The binder covers a mixed surface on a bacterial cysteine-rich CPCC domain-containing protein: short strands bearing a tyrosine and acidic side chains, a helix with an exposed leucine, and loops that contribute a tryptophan, a histidine and arginines. All structures here are computed, and every verdict on binding comes from a prediction about the interface, not from a measurement.

The target sequence is: MNEPHPCPCCGYLQFSEPPGSYDICPICFWEDDGLQLEFATTLEGGANHITLLEAQRNYRRFGACVESMRASVRAATSDDARDPTWRPIDPEQDSFADWDEDARERAPAGADRYYWRPTFWRRAR

The starting design, a 67-residue minibinder, is: MSLKEKKIIAQKIKKIILKSIDKQIFPLLDDNDDDDDSKKELKELKKLYDFYSSEEFFNFLVFIIPN

Predicted starting complex, target first:
Amino acid sequence: MNEPHPCPCCGYLQFSEPPGSYDICPICFWEDDGLQLEFATTLEGGANHITLLEAQRNYRRFGACVESMRASVRAATSDDARDPTWRPIDPEQDSFADWDEDARERAPAGADRYYWRPTFWRRAR
Amino acid sequence: MSLKEKKIIAQKIKKIILKSIDKQIFPLLDDNDDDDDSKKELKELKKLYDFYSSEEFFNFLVFIIPN
């Protein structure tokens, strides 16, 4: 009954939980690590061992978040629902917290954690 | 038990541990109370996150799961 949630690497609605399920997307192989979504340009560690930014670039290039997993994923089809607003990270437009900094301020309760949505809490304005 | 089956179990264990760490980290990220105890706690939790998300820990889990 739960609404499906987008994989941030490929945009397809493959997760049954909000960010942080640690489930693996069958389309791109991204593991749903909510900290790597939050720190999308700086956190190279975590479940995926590359940043979300790099994982998205890889998916566009060869169809998986890392090259070694190309044979382990399935290509998306027209039957796979995608978040229609999803887009790859735009480093010029999108703002992310920095994993290597000690302080993080102003994440309001209930904030939208998906960077591509207009309700994203770090939206520049 | 096959290697594939051991990896499935290891992934489930890793998921439980990391979700527990995330539940402690996210409130500290969202808290604008900038005291020294909160900063120290977050720093220690980041170390735990790095360790339990590592390939070394995953491989350890696979190794100790009995056949």

The binder's first helix runs across target E31, Y22 and L35, and its second helix reaches target G46 and W99. Mutations always refer to the binder, and each mutant is compared with its parent, the best design at that point.

Carrying Y49L, the binder is predicted to attach far less firmly. In the second helix, Y49 hydrogen-bonds to target D33 and lies against target L35, L43, G46 and W99. Leucine keeps only the G46 contact, and the pose shifts. The site probably needs a ring's reach and a polar group, and leucine has neither.

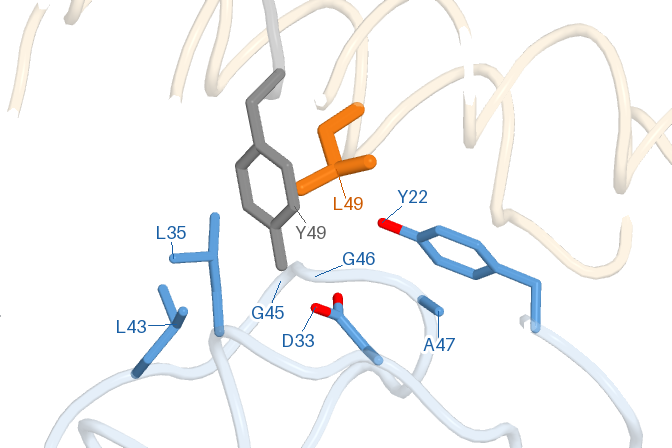
Y49L near target D33, L35, L43 and G46, with the old side chain gray, the new one orange and target residues blue. Each close-up shows one of several predicted models, with close polar atoms joined by dashes; some don't hold up in repeat predictions, and the text doesn't count them.

The short version for K19F: likely much worse binding. K19, in the first helix, forms a salt bridge with target E17 and rests against target Y22. Phenylalanine does neither and only grazes target H49 in a shifted pose. Losing the charge pair plausibly unsettles the helix, since the links from binder Q11 to target E31 and binder K15 to target D23 also go.

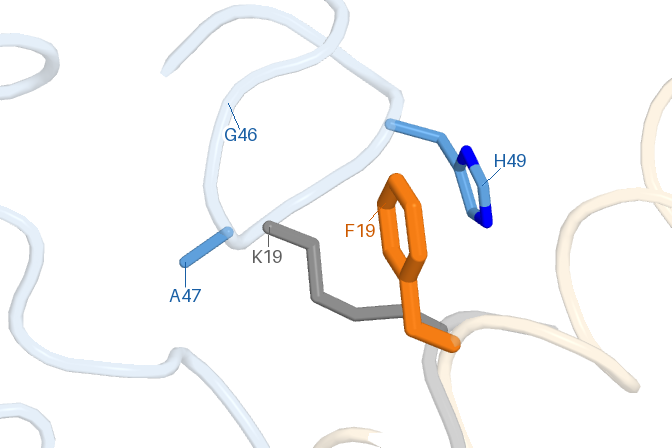
K19F with target G46, A47 and H49, the old binder laid onto the new pose.

When introduced into the second helix, S53G has no appreciable effect on predicted binding. Serine sits against target G46, whereas glycine makes a backbone hydrogen bond to target H49. Binder D50 gains a hydrogen bond to target W99, but binder K19 loses its salt bridge to target E17. The exchanges appear to cancel, and the starting design remains the parent.

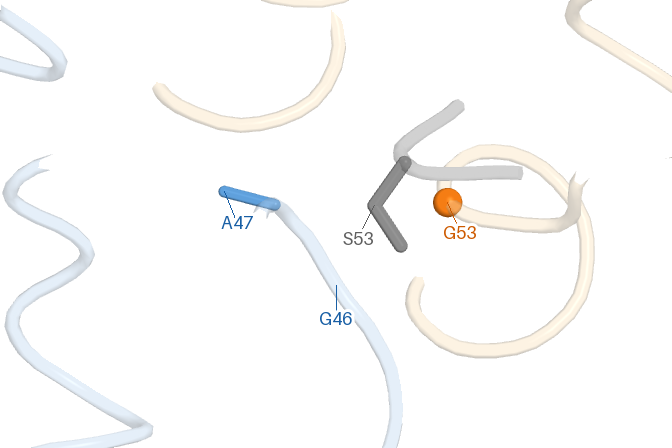
S53G beside target G46 and A47.

One would expect the Y49H mutant to bind more tightly than its parent. Histidine gives up much of tyrosine's broad contact, but keeps target L35 and the hydrogen bond to target D33, and adds a hydrogen bond to target Y22. Its ring nitrogens may suit these polar neighbors in a way leucine cannot. Y49H is carried forward.

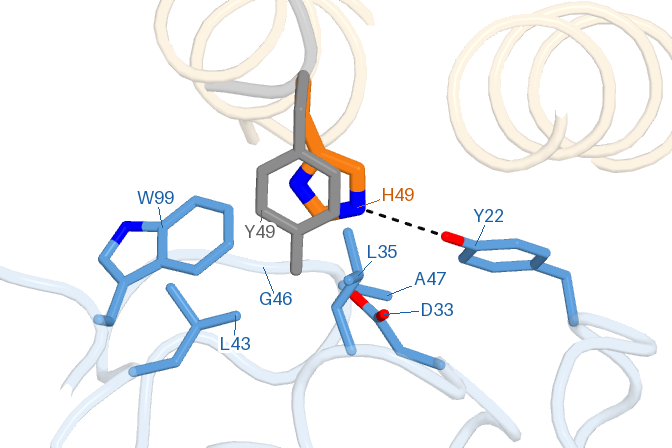
Y49H among target Y22, D33, L35, L43 and W99.

With D22E, the binder is expected to hold the target less firmly. D22, in the first helix, touches and hydrogen-bonds to target Y22, despite the like charge of target D33 nearby. Glutamate keeps both the bond and the repulsion and reaches target L35, but the pose shifts. Binder Q11 and K14 let go of target E31, and binder K15 of target D23, suggesting that the extra length displaces the helix.

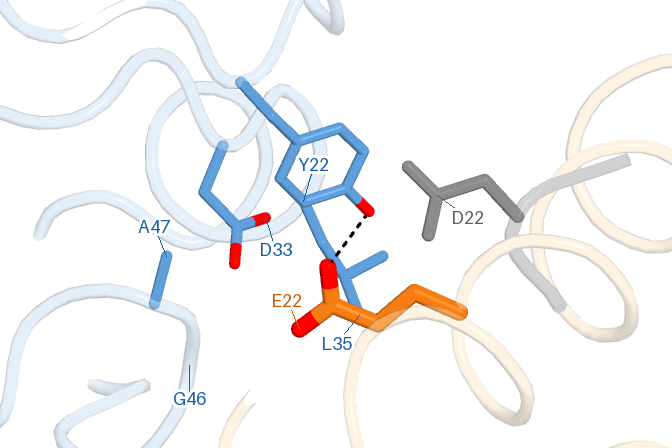
D22E with target Y22, D33 and L35.

For D31N and N32G together, the short version is likely better binding. Position 31, at the end of the first helix, trades a glancing touch on target R104 for one on target R106. In the adjoining loop, N32 has no lasting contact, while glycine's backbone hydrogen-bonds to target R106. Glycine's flexibility may let the loop turn toward the arginine, but the credit cannot be divided between the mutations. Both are carried forward.

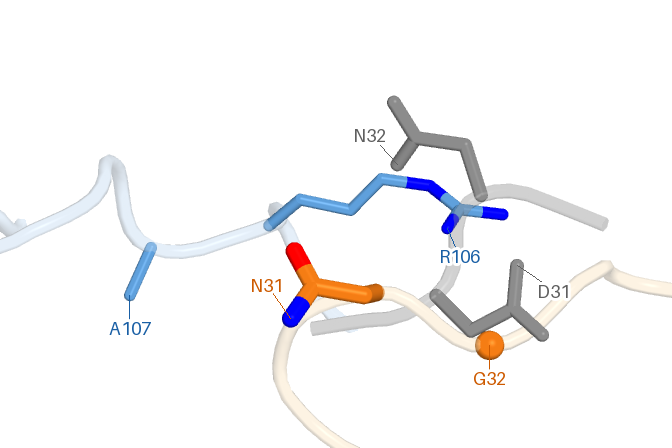
D31N and N32G near target R106 and A107, the old binder laid onto the new pose.

Introduced into this new parent, D22E again impairs predicted binding. Glutamate still bonds to target Y22 and picks up target L35, and the same links from binder Q11, K14 and K15 to target E31 and D23 disappear. The repetition supports the idea that side-chain length matters here even when the charge is unchanged.

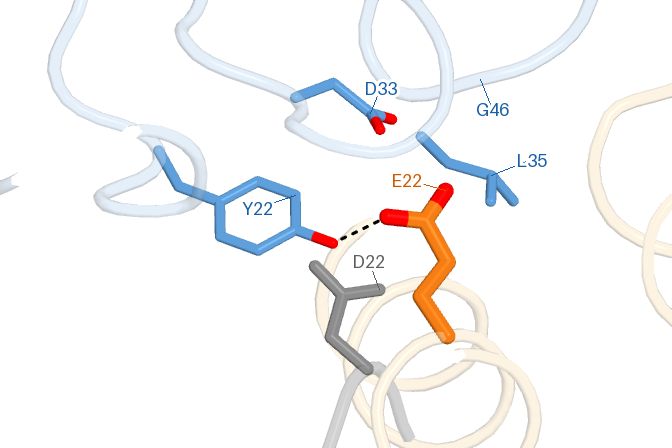
D22E in the new parent, beside target Y22, D33 and L35.

The Q11H mutant would be expected to bind about as tightly as the parent. Early in the first helix, glutamine hydrogen-bonds to target E31 and the backbone of target Y22. Histidine reproduces both bonds and also leans on target I24, with no evident benefit. Hydrogen bonding seems to matter more than shape here, and Q11 stays.

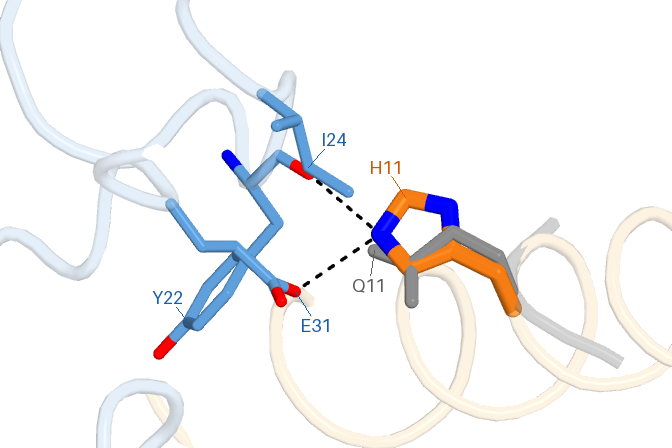
Q11H with target Y22, I24 and E31.

Carrying E55K, the binder is predicted to attach more firmly. In the third helix, glutamate only brushes target H49, whereas lysine settles against it. Binder S53 gains a backbone hydrogen bond to that same histidine, although binder H49 loses its bond to target D33. The closer fit may explain the gain, as may a positive charge near an acidic target. E55K joins the parent.

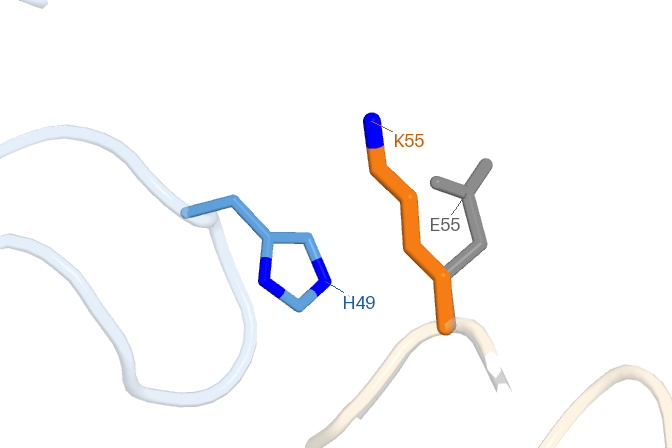
E55K beside target H49.

In short, G32D with N59T brings likely no change in binding. In the loop, aspartate replaces glycine's backbone hydrogen bond to target R106 with a looser, nonspecific contact on the same arginine. Position 59, in the third helix, stays off the target with either residue. Glycine therefore seems dispensable at 32, but the pair is not kept.

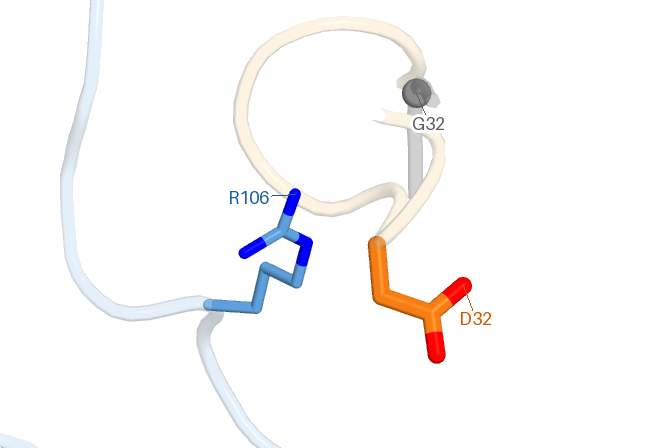
G32D next to target R106, the old binder laid onto the new pose.

Introduced together, D22F and L29E impair predicted binding. Phenylalanine spreads over target P19, G20, Y22, G34 and L35 but cannot make aspartate's hydrogen bond. Farther along the first helix, glutamate abandons leucine's hydrophobic contact with target F39 and merely skims target A109. The pose shifts, separating binder D30 from target R113. Either mutation could be responsible.

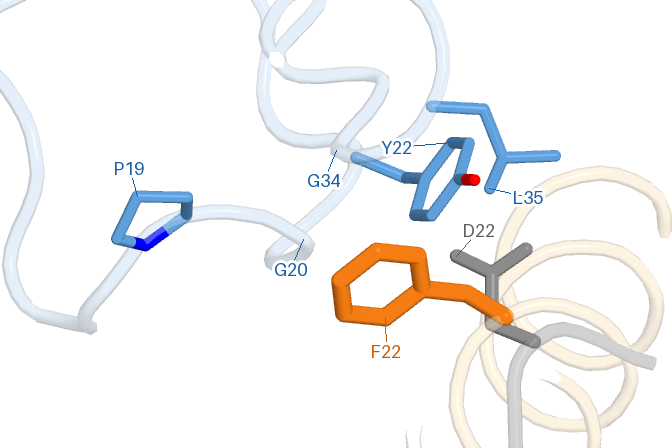
D22F against target P19, G20, Y22, G34 and L35.

One would expect F26L to bind more weakly than the parent. Both side chains meet target L35 from the first helix, so the direct contacts explain little. Binder H49 regains its bond to target D33, while binder D34 loses a salt bridge with target R106. Perhaps the larger ring fills the space better and helps position the following loop.

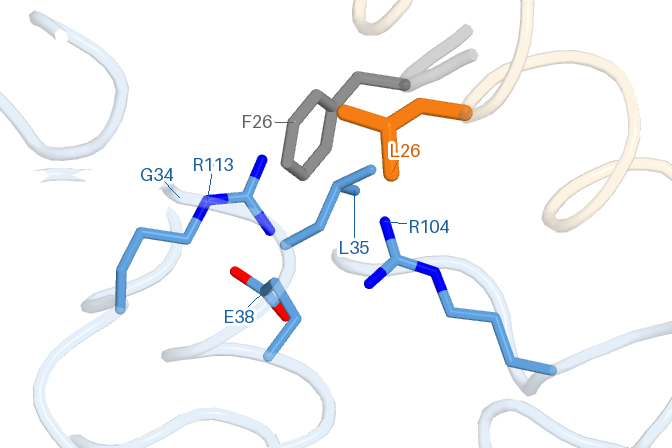
F26L near target G34, L35 and E38.

Bearing D22I and K55Y, the binder is predicted to attach far less firmly. Isoleucine touches target L35 but loses target Y22 altogether. Tyrosine stays against target H49, without lysine's charge. Binder I25 also leaves target L35, and binder L29 leaves target F39. A branched, nonpolar residue may fit poorly at 22, though the pairing leaves the blame unassigned.

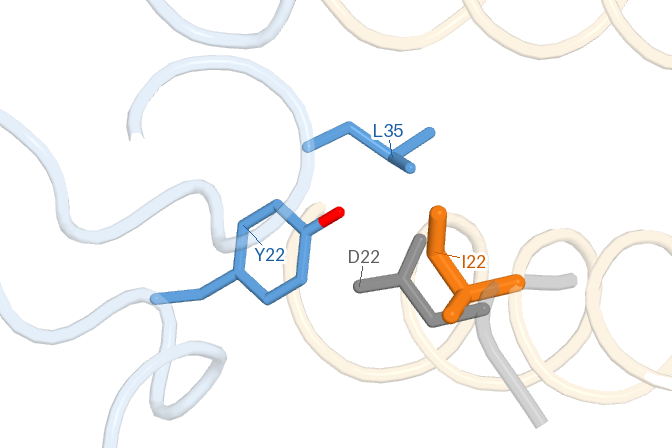
D22I with target Y22 and L35.

The short version for D22N with D34I: likely much worse binding. Asparagine looks well suited, keeping the hydrogen bond to target Y22 and turning the repulsion from target D33 into a hydrogen bond. In the loop, however, isoleucine cannot replace D34's salt bridge with target R106. That is a plausible cause, but binder H49 also loses its bond to target Y22, and neither mutation is tested alone.

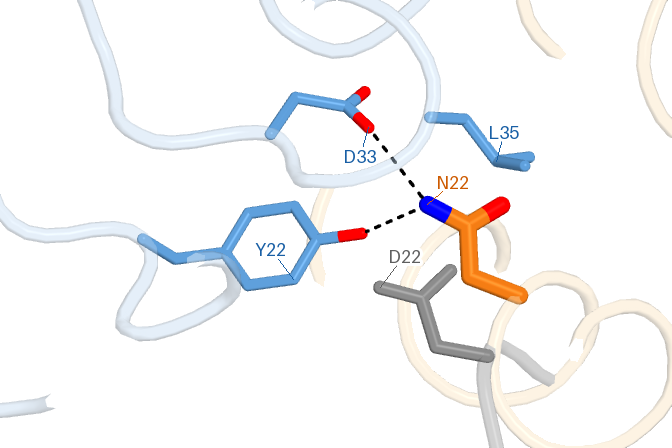
D22N beside target Y22, D33 and L35.

When introduced into the first helix, K14L severely impairs predicted binding. Lysine pairs with target E31, while leucine finds no stable partner. Binder Q11 loses its hydrogen bonds and binder K15 its salt bridge to target D23. New nonpolar contacts farther along the helix do not compensate, suggesting that K14 secures this whole polar cluster.

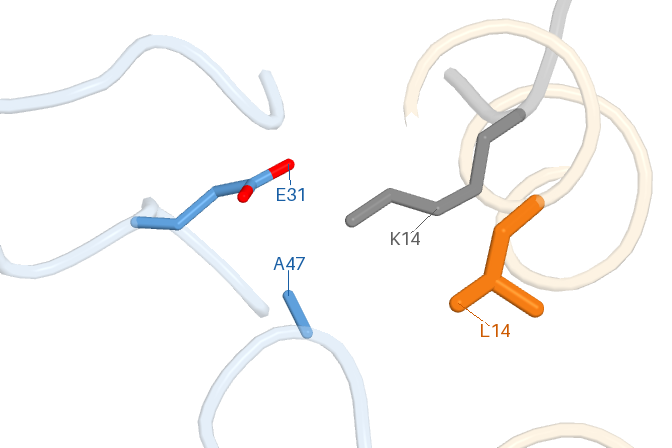
K14L with target E31 and A47.

A mutant combining L18F and I25L would be expected to bind far more weakly. Both lie in the first helix and keep their partners: position 18 stays on target Y22, adding target A47, and position 25 stays on target L35. Yet binder Q11 and H49 lose their hydrogen bonds to target Y22, and binder S53 its bond to target H49. Altered bulk may pry these apart, though it is unclear which mutation matters.

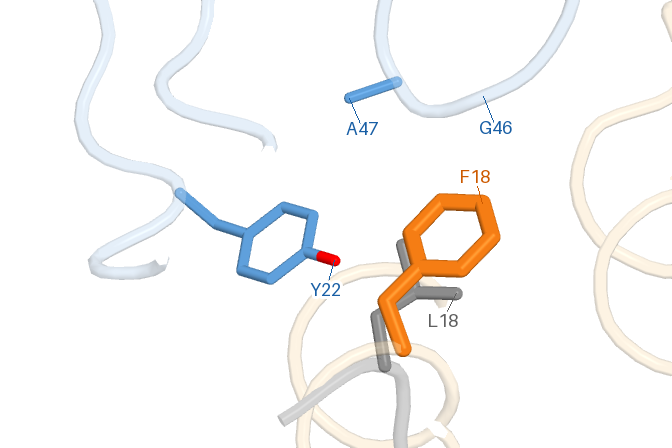
L18F near target Y22, G46 and A47.

Carrying the reversion H49Y, the binder is predicted to attach about as firmly as the parent. Tyrosine gives up the hydrogen bond to target Y22 but restores the one to target D33, along with contacts on target L43, G46 and W99. Histidine's earlier advantage thus seems to depend on background, with either polar ring serving here. The parent keeps histidine.

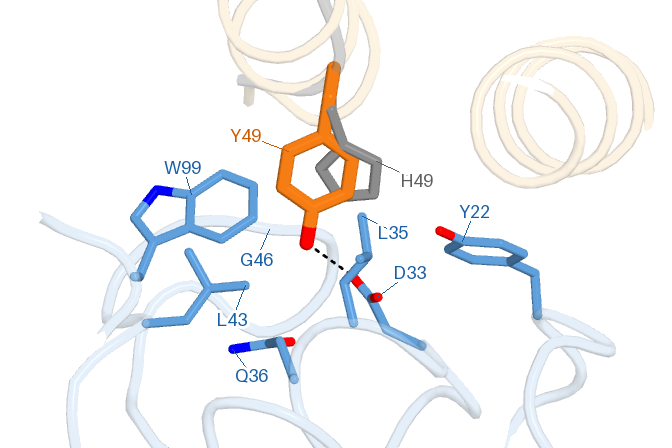
H49Y among target Y22, D33, L35, L43, G46 and W99.

For D22P, the short version is likely much worse binding. Proline touches target L35 but makes no bond to target Y22, and lacking a backbone NH it probably strains the helix. Binder H49 also loses target Y22, and binder G32 and D34 lose their links to target R106.

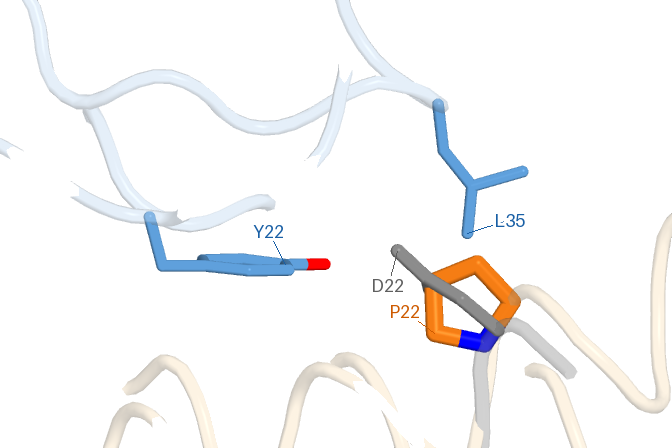
D22P beside target Y22 and L35.

The best design carries D31N, N32G, Y49H and E55K. It is predicted to bind far better than the start, and its modelled interface is a confident one.

Its sequence is: MSLKEKKIIAQKIKKIILKSIDKQIFPLLDNGDDDDDSKKELKELKKLHDFYSSKEFFNFLVFIIPN

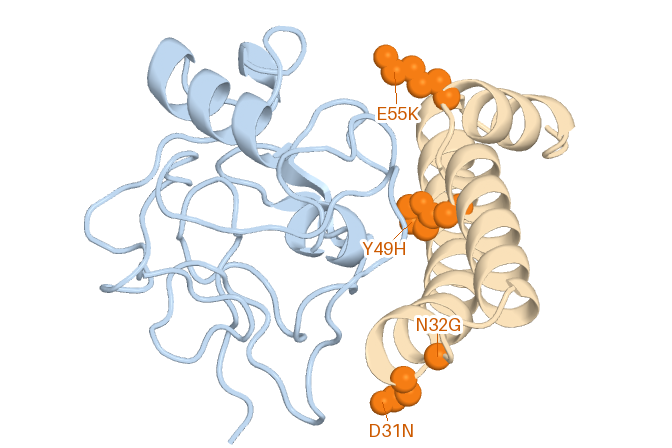
The whole final complex, with the target pale blue, the binder pale orange and side chains that differ from the start as orange spheres.

The predictions favor a first helix that answers the target's acidic residues with polar and basic side chains: glutamine or histidine at binder position 11 and lysine at 14 for target E31, with lysines at 15 and 19 for target D23 and E17. Around target Y22, they favor a short aspartate at binder position 22 and a hydrogen-bonding ring, histidine or tyrosine, at 49. The best design covers target Y22, L35 and F39 with binder L18, I25, F26 and L29, and phenylalanine outperforms leucine at 26.

At the edges, the favored arrangement has binder D30 facing target R113, the loop backbone and binder D34 holding target R106, binder K46 against target W99, and lysine at binder position 55 beside target H49. Binder positions 32, 53 and 59 tolerate the substitutions tried.

The predictions argue against replacing K14 or K19 with hydrophobic residues, putting leucine at 49, or placing glutamate or proline at 22. Nonpolar residues at 22 or 34 and extra bulk at 18 also fare poorly, though that evidence comes from paired mutations. On this surface, added hydrophobic contact generally does not repay the loss of a well-placed hydrogen bond or salt bridge.